Client: The target is the Activator of Hsp90 ATPase-like protein from Salinicoccus.

Target sequence: MNTEYSTNEYNAYQKLEIDINATTEDIFYFFGTTEGSKKWFPELTFEDEPRPEKLFFEKGDGTHDHLYILDYAEPRRLMFTWDPGDVSLEVHDIDEDNVRVTFEERMPLAFKGIVKDFTGWYFQIENLKHIAETGELKEMDEEAFQTLEKKVREKLGR

Starting minibinder: MSRGKERIEIYKFRDAYVIRNGEFHQFIIKNITEEQAKRLAEKFEELAEEMGEEIVSLKVFETEEGEIKMTLVVTDKELAKKVLELIEEELR

Computed backbone of the complex, before any changes:
Amino acid sequence: MNTEYSTNEYNAYQKLEIDINATTEDIFYFFGTTEGSKKWFPELTFEDEPRPEKLFFEKGDGTHDHLYILDYAEPRRLMFTWDPGDVSLEVHDIDEDNVRVTFEERMPLAFKGIVKDFTGWYFQIENLKHIAETGELKEMDEEAFQTLEKKVREKLGR
Amino acid sequence: MSRGKERIEIYKFRDAYVIRNGEFHQFIIKNITEEQAKRLAEKFEELAEEMGEEIVSLKVFETEEGEIKMTLVVTDKELAKKVLELIEEELR
Repeated sequence: MNTEYSTNEYNAYQKLEIDINATTEDIFYFFGTTEGSKKWFPELTFEDEPRPEKLFFEKGDGTHDHLYILDYAEPRRLMFTWDPGDVSLEVHDIDEDNVRVTFEERMPLAFKGIVKDFTGWYFQIENLKHIAETGELKEMDEEAFQTLEKKVREKLGR
Repeated sequence: MSRGKERIEIYKFRDAYVIRNGEFHQFIIKNITEEQAKRLAEKFEELAEEMGEEIVSLKVFETEEGEIKMTLVVTDKELAKKVLELIEEELR
């Protein structure tokens, strides 16, 4: 996976790029629908498919947070709020059976949780690749998480 | 993926949403023209300067299908109230 970390006066950015042995339709199923997203990101539910304007994020206590879809362009793009910032995924064809997914996350510098949030999304995107290629998820490795968290912190100067 | 258990408050007025998560107030304004986005951005910046407060984030972007949207984040509660008033006036 290719990674790029940057900041400007107001925001921090994590850009991830990953090649996946899957079709464009398969990848959009996983990130653009409730059925597909439940397989790798079980907290997410799309409202009013097939033209959703909102997602629900399920919290462990039975309540929900609302996430607002900023762009939904099947089969190519999904962008939604990820408070206090946003995230986007784009799918680019390599060939009929291979795609390149780009993920971008933007967080205001004032948000104290940037490093953990960027780290969490890195592993979430790894799981998108894993579920799409194998049908299975990787379990979270706490040591791998802490290792990447340290690297993300260093790259962001935090 | 952890998002914590902070309370999120949502308010909707026409084509605008306000999401409050801790100290952050995020405004999302959709279905606007470039002229409206420019006018709002100028008013937000003037307001923040007048109050001695900061805009944490301001972004104007175009969707794949060509819709103009704007996002704004502030942390000052009084600035957030006045920002909402400006949005409501523009969208009325």

Consultant: The structures and binding effects discussed here are all computed estimates, and only experiments could confirm them.

Client: What does F24L do to the binder?

Consultant: It is expected to hurt badly. F24, on the binder's third strand, rests against P84, A110 and F111 in the target's loops. With leucine there, the binder can no longer be placed reliably. A broad aromatic ring suits proline and phenylalanine neighbours, and the smaller leucine probably cannot cover the same surface. F24 stays.

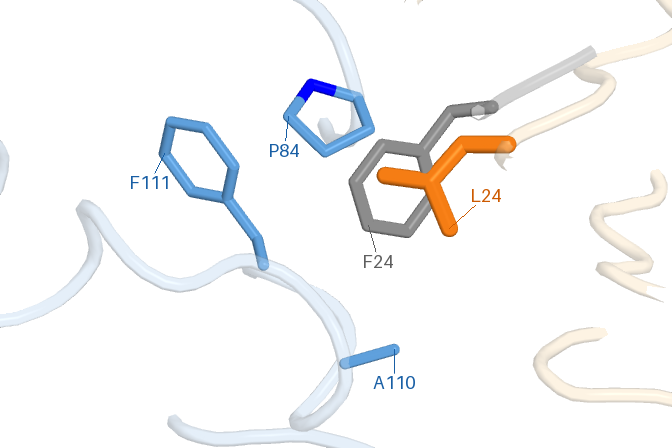
F24L beside target P84, A110 and F111, with the old side chain in gray, the new one in orange and the target's residues in blue. In every panel, a dashed line is a polar contact in that particular model; a bond that most other predictions lack is treated as absent in the text.

Client: How about Y17M/F61M?

Consultant: Predicted binding is reduced. The binder's Y17, on strand two, lies against target Y68, while F61, on strand four, meets target L70 and M79. Both rings become flexible chains, and the mutant's position on the target is uncertain. Either mutation could be responsible, and the pair is dropped.

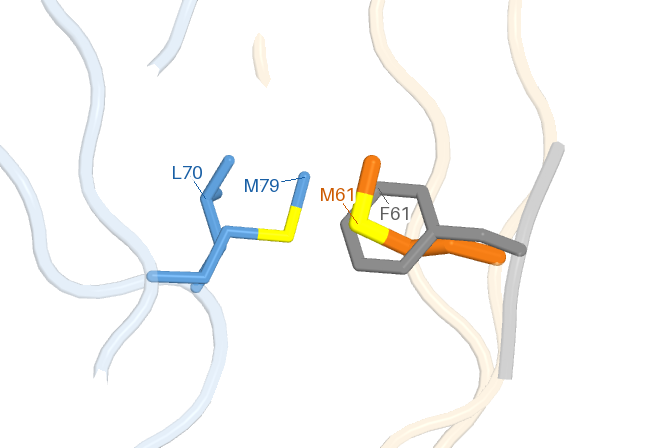
F61M with target L70 and M79.

Client: And R3L/T63V?

Consultant: This mutant comes out far behind in the prediction, with no dependable bound structure. R3, in the binder's opening loop, touches target F57 and W82 and hydrogen bonds to the backbone of D83. T63, on strand four, sits against target D71. Both replacements remove polar groups, which may matter near these aspartates, though their effects cannot be separated. The starting design stands.

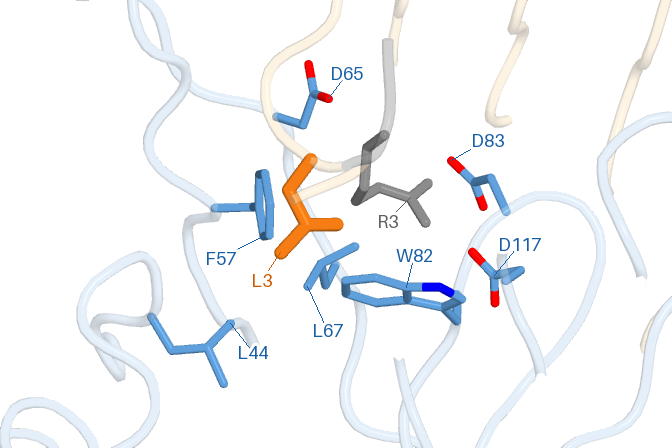
R3L near target F57, W82 and D83, with the mutant laid onto the earlier design's pose.

Client: What happens with K69R?

Consultant: Predicted binding is unchanged. K69, on the binder's fifth strand, hydrogen bonds to the backbone of target L70 and also leans on that residue. Arginine keeps the bond but loses the other contact. Either long, basic side chain seems able to serve as the donor, so lysine remains.

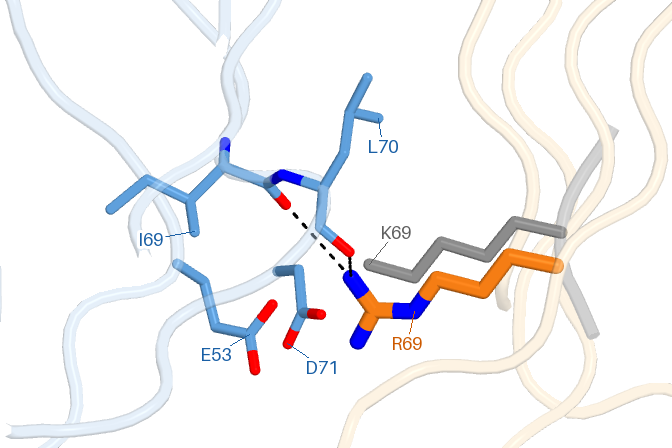
K69R near target I69, L70 and D71.

Client: What about M1F/V56T?

Consultant: Predicted affinity stays about level. At the binder's N-terminus, phenylalanine keeps methionine's contacts with target F41, W82, G120 and W121 and also reaches Q124. On strand four, V56 touches target P108, whereas threonine meets target Y10 instead. Hydrogen bonds from binder Q26 to target D83 and from binder E64 to target D71 disappear. Gains and losses may cancel, and neither mutation is kept.

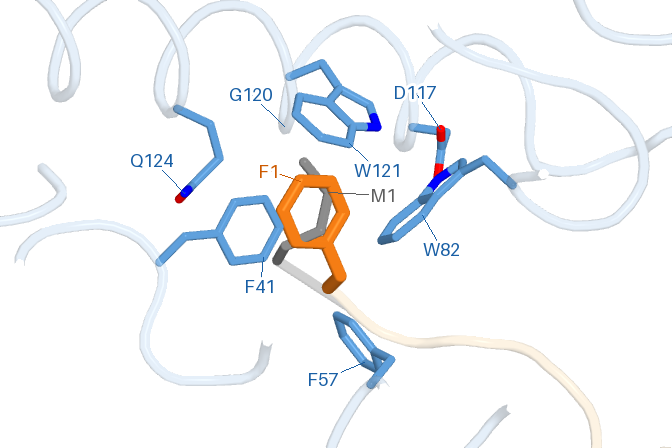
M1F among target F41, W82, G120, W121 and Q124.

Client: How does E6R/E64G fare?

Consultant: The modelled interaction gets weaker. Both positions are in binder loops. The backbone of E6 hydrogen bonds to target K59. E64 makes a backbone hydrogen bond to target D71, touches A73 and forms a salt bridge with R76. The mutant has no clear placement. Arginine near a lysine could be repelled, and glycine removes the salt bridge and may loosen its loop, but the cause is unresolved. Both are set aside.

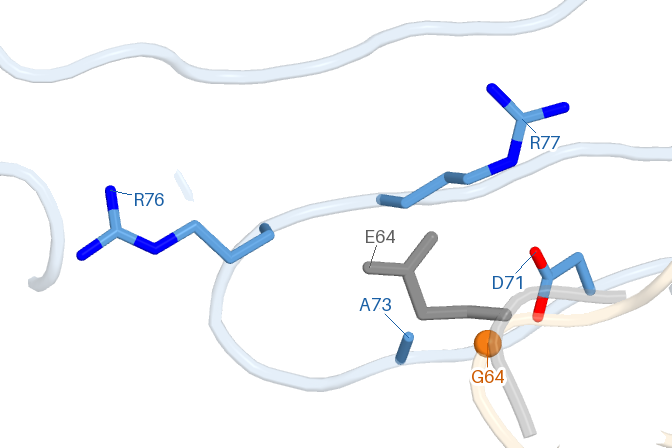
E64G near target D71, A73 and R76.

Client: What do you make of R7M/Q26M?

Consultant: Predicted binding is improved. Binder position 7, in the opening loop, makes no lasting contact with either side chain. On strand three, Q26 hydrogen bonds to target D83, while methionine instead lies against T81 and P84. Binder R3 also loses touch with target F57. Covering the threonine and proline with a nonpolar chain may be worth more than an exposed hydrogen bond, although R7M could contribute indirectly. With both mutations, this becomes the best design so far.

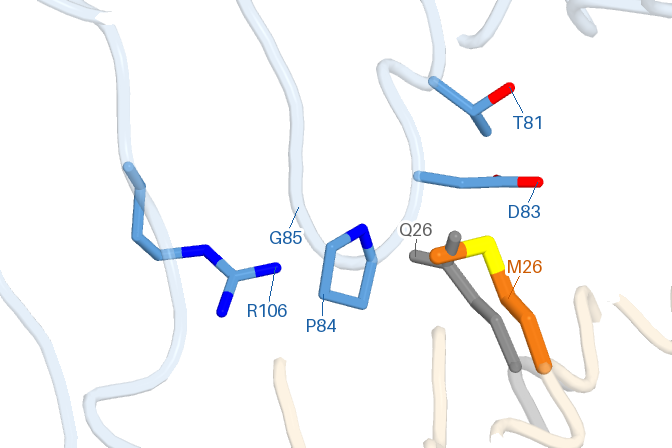
Q26M with target T81, D83 and P84.

Client: What if T63E is added to that?

Consultant: Predicted affinity decreases sharply, and the binder finds no convincing position. Its T63 sits against target D71, so glutamate would put a longer, negatively charged chain beside another acid. Repulsion and crowding are plausible causes. Threonine is retained.

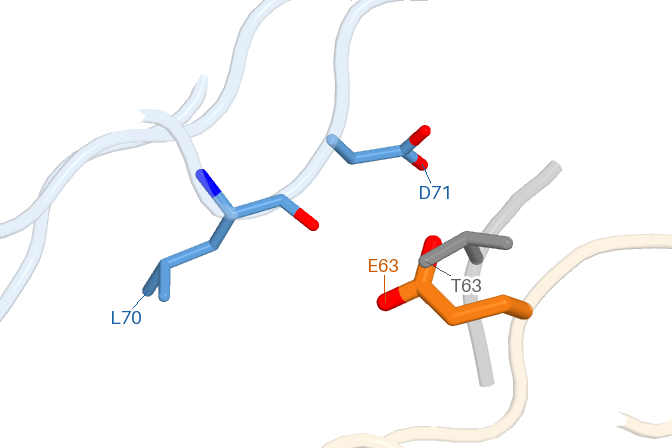
T63E beside target L70 and D71, with the mutant laid onto the earlier design's pose.

Client: And M1F/E64S?

Consultant: This one comes out ahead in the prediction. In the best design so far, the binder's E64 bonds to target D71 through its backbone and touches A73, but its negative charge is close to that of D71. Serine gives up A73, keeps the backbone bond and adds a side-chain hydrogen bond to D71. Meanwhile, binder M1 touches target W82, G120 and W121, but F1 makes no consistent contact. Replacing repulsion with a hydrogen bond is the likelier explanation, though serine is not tested alone. Both mutations carry forward.

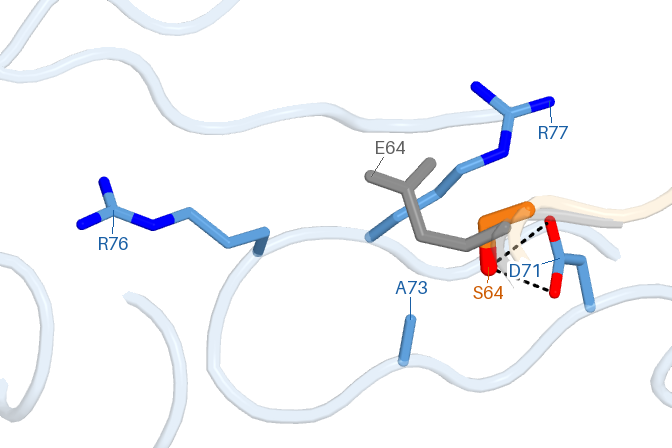
E64S near target D71, A73 and R76.

Client: Where does F24I/S64A land?

Consultant: Far behind the best design so far in the prediction. The binder's F24 now contacts target D83 and P84, and isoleucine keeps only P84. Alanine at 64 preserves the backbone bond to target D71 but lacks the hydroxyl for the side-chain bond. Binder N21 also loses its hydrogen bond to target D83, while F1 picks up target Q124. The result fits the earlier loss with F24L, but either mutation may contribute here, and neither is adopted.

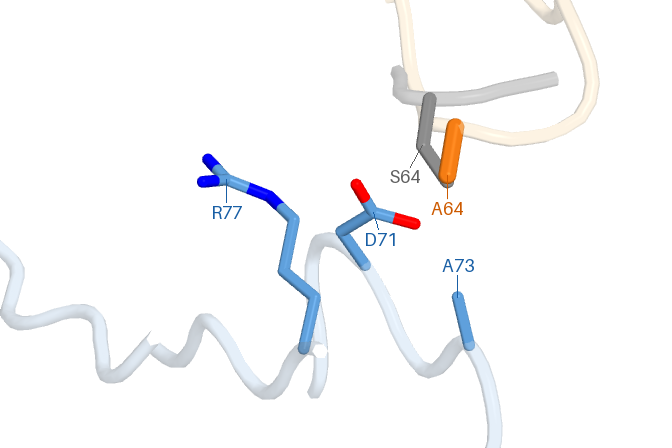
S64A near target D71, A73 and R77.

Client: What is the effect of I19M?

Consultant: It is expected to make little difference. I19, on the binder's second strand, touches H66 and Y68 on a target strand. Methionine holds neither contact steadily, and the binder settles in a somewhat different position. Those contacts may be dispensable, or the movement may compensate. Isoleucine stays.

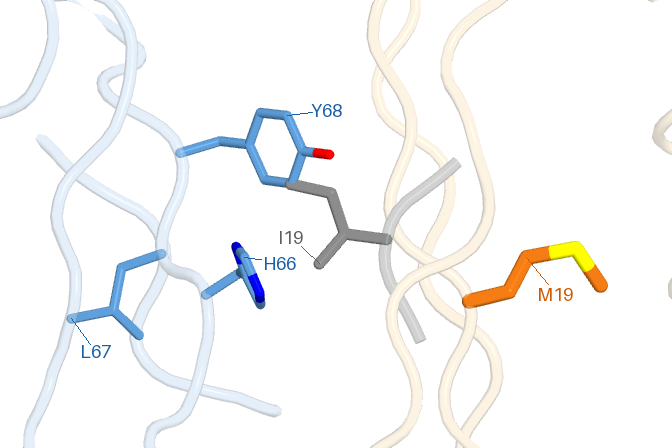
I19M with target H66, L67 and Y68.

Client: How about T71K?

Consultant: The modelled interaction gets much weaker. The binder's T71, on strand five, sits against target L70, and with lysine no trustworthy arrangement emerges. A long, charged chain probably fits poorly where a compact one meets a leucine, so the mutation is discarded.

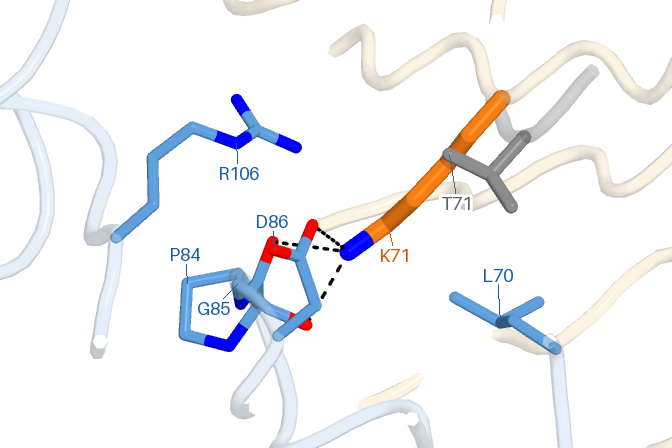
T71K near target L70, D86 and R106.

Client: And I19V?

Consultant: Predicted binding is essentially unchanged. The shorter valine still reaches target Y68 but no longer H66, and binder F1 gains a contact with target Q124. Together with I19M, this suggests that position 19 tolerates different nonpolar side chains. The best design so far keeps I19.

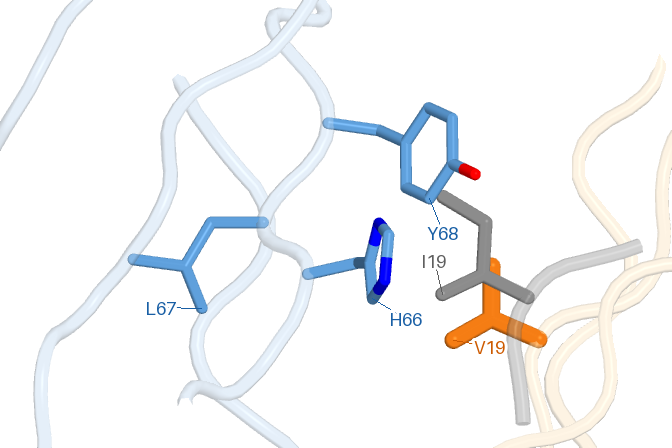
I19V with target H66, L67 and Y68.

Client: What does R3T/E6S do?

Consultant: Predicted affinity holds steady. By now neither R3 nor E6 in the binder's opening loop has a persistent contact with the target. Threonine adds none, and serine only grazes target K59. This loop seems to contribute little in the present design, and the pair is not taken up.

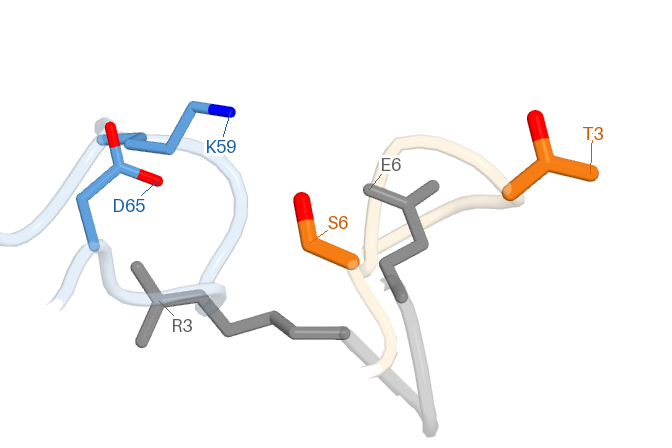
R3T/E6S near target K59 and D65, with the old binder laid onto the new pose.

Client: What about F61M by itself?

Consultant: Predicted affinity increases greatly. Methionine meets the same target residues as phenylalanine, L70 and M79, and binder E9 gains a hydrogen bond to target H66. The unchanged partners do not explain so large an effect, but a flexible chain may fit this nonpolar patch better than a rigid ring. The earlier loss with Y17M/F61M may therefore have come from Y17M, though the rest of the binder has also changed since. This mutant is the new best design so far.

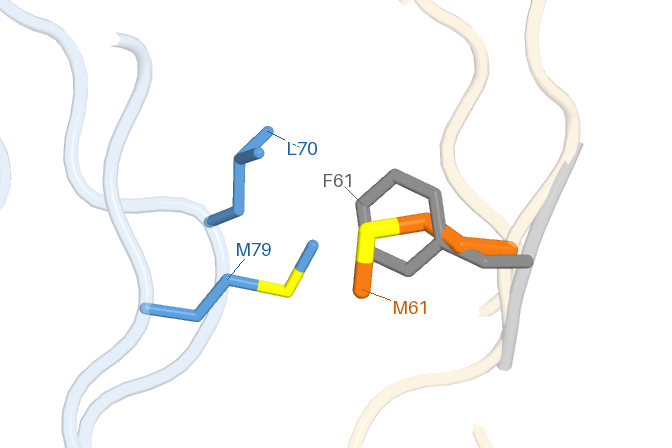
F61M against target L70 and M79.

Client: How does N21Y/V56T compare?

Consultant: It is expected to hurt a great deal. N21, on the binder's second strand, touches target D65 and D83 and hydrogen bonds to both D83 and the backbone of H66. Tyrosine lies against D83 and P84 but makes neither bond. At binder position 56, threonine keeps valine's contact with target P108 and loses P84.

The binder also moves. Its Y17 loses a hydrogen bond to target E53, I19 leaves H66 and F24 leaves D83, while F1 reaches target W82, G120 and W121. Since V56T appeared in an earlier neutral mutant, suspicion falls on replacing the small amide with a bulky ring, but that is an inference. Neither mutation is kept.

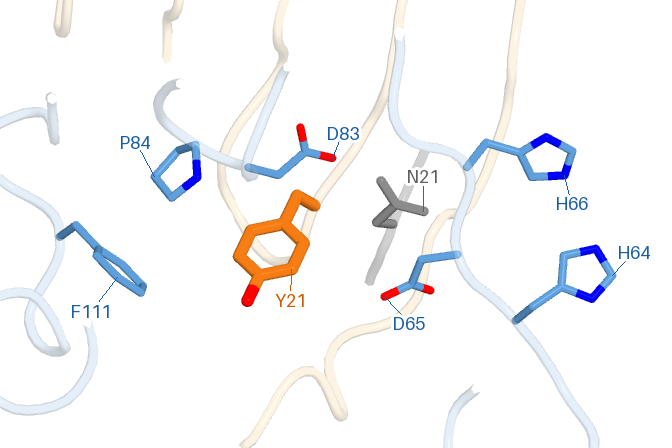
N21Y among target D65, H66, D83 and P84.

Client: And I8T/K59L?

Consultant: Predicted binding is about the same. In the binder's opening loop, I8 has no stable contact, whereas threonine hydrogen bonds to the backbone of target H64 and touches H66. Binder E9, however, loses its bond to H66. On strand four, the binder's K59 forms a salt bridge with target D86 but also lies against the positively charged R106. Leucine removes both attraction and repulsion, and only brushes target M79, D86 and R106. These trades may balance, and the pair is left out.

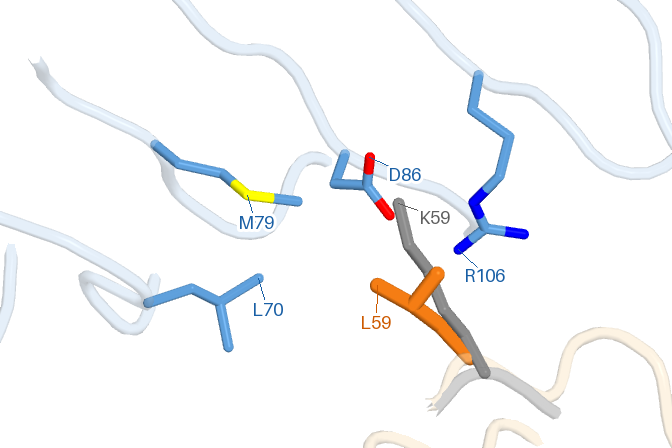
K59L near target M79, D86 and R106.

Client: Which design is best overall?

Consultant: The one carrying M1F/R7M/Q26M/F61M/E64S. It comes out far ahead of the start in the prediction, and its interface is modelled with confidence.

Final sequence: FSRGKEMIEIYKFRDAYVIRNGEFHMFIIKNITEEQAKRLAEKFEELAEEMGEEIVSLKVMETSEGEIKMTLVVTDKELAKKVLELIEEELR

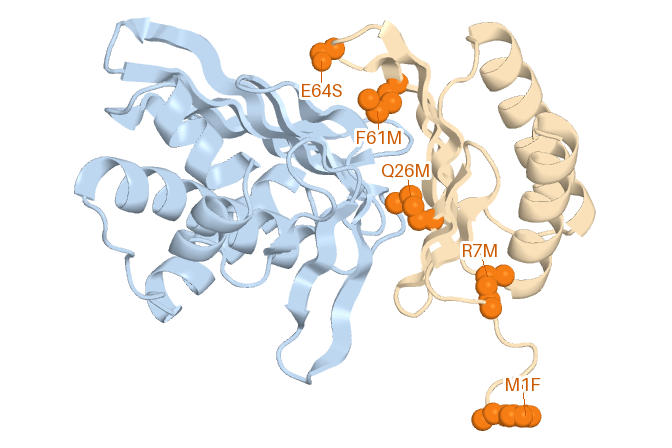
The whole final complex, with the target in pale blue, the binder in pale orange and the side chains that differ from the start as orange spheres.

Client: So what does this target want from a binder?

Consultant: The predictions favor binder strands laid across the target's strands and neighbouring loops. The clearest preferences, each from a single mutation, are an aromatic ring at binder position 24 by target P84 and F111, methionine at 61 against L70 and M79, and compact threonines at 63 and 71 beside D71 and L70.

With less certainty, because the mutations come in pairs, they favor methionine at binder position 26 over target T81, serine at 64 bonding to D71, asparagine at 21 bridging H66 and D83, and tyrosine at 17 by Y68 and E53. Binder K30 also pairs with target E53, and S57 bonds to R106, though neither is varied. Binder positions 19 and 69 accept similar side chains, and the opening loop looks fairly permissive in the later designs.

The predictions argue against acids next to target D71, lysine at binder position 71, aliphatic replacements for F24 and, probably, a bulky ring at 21.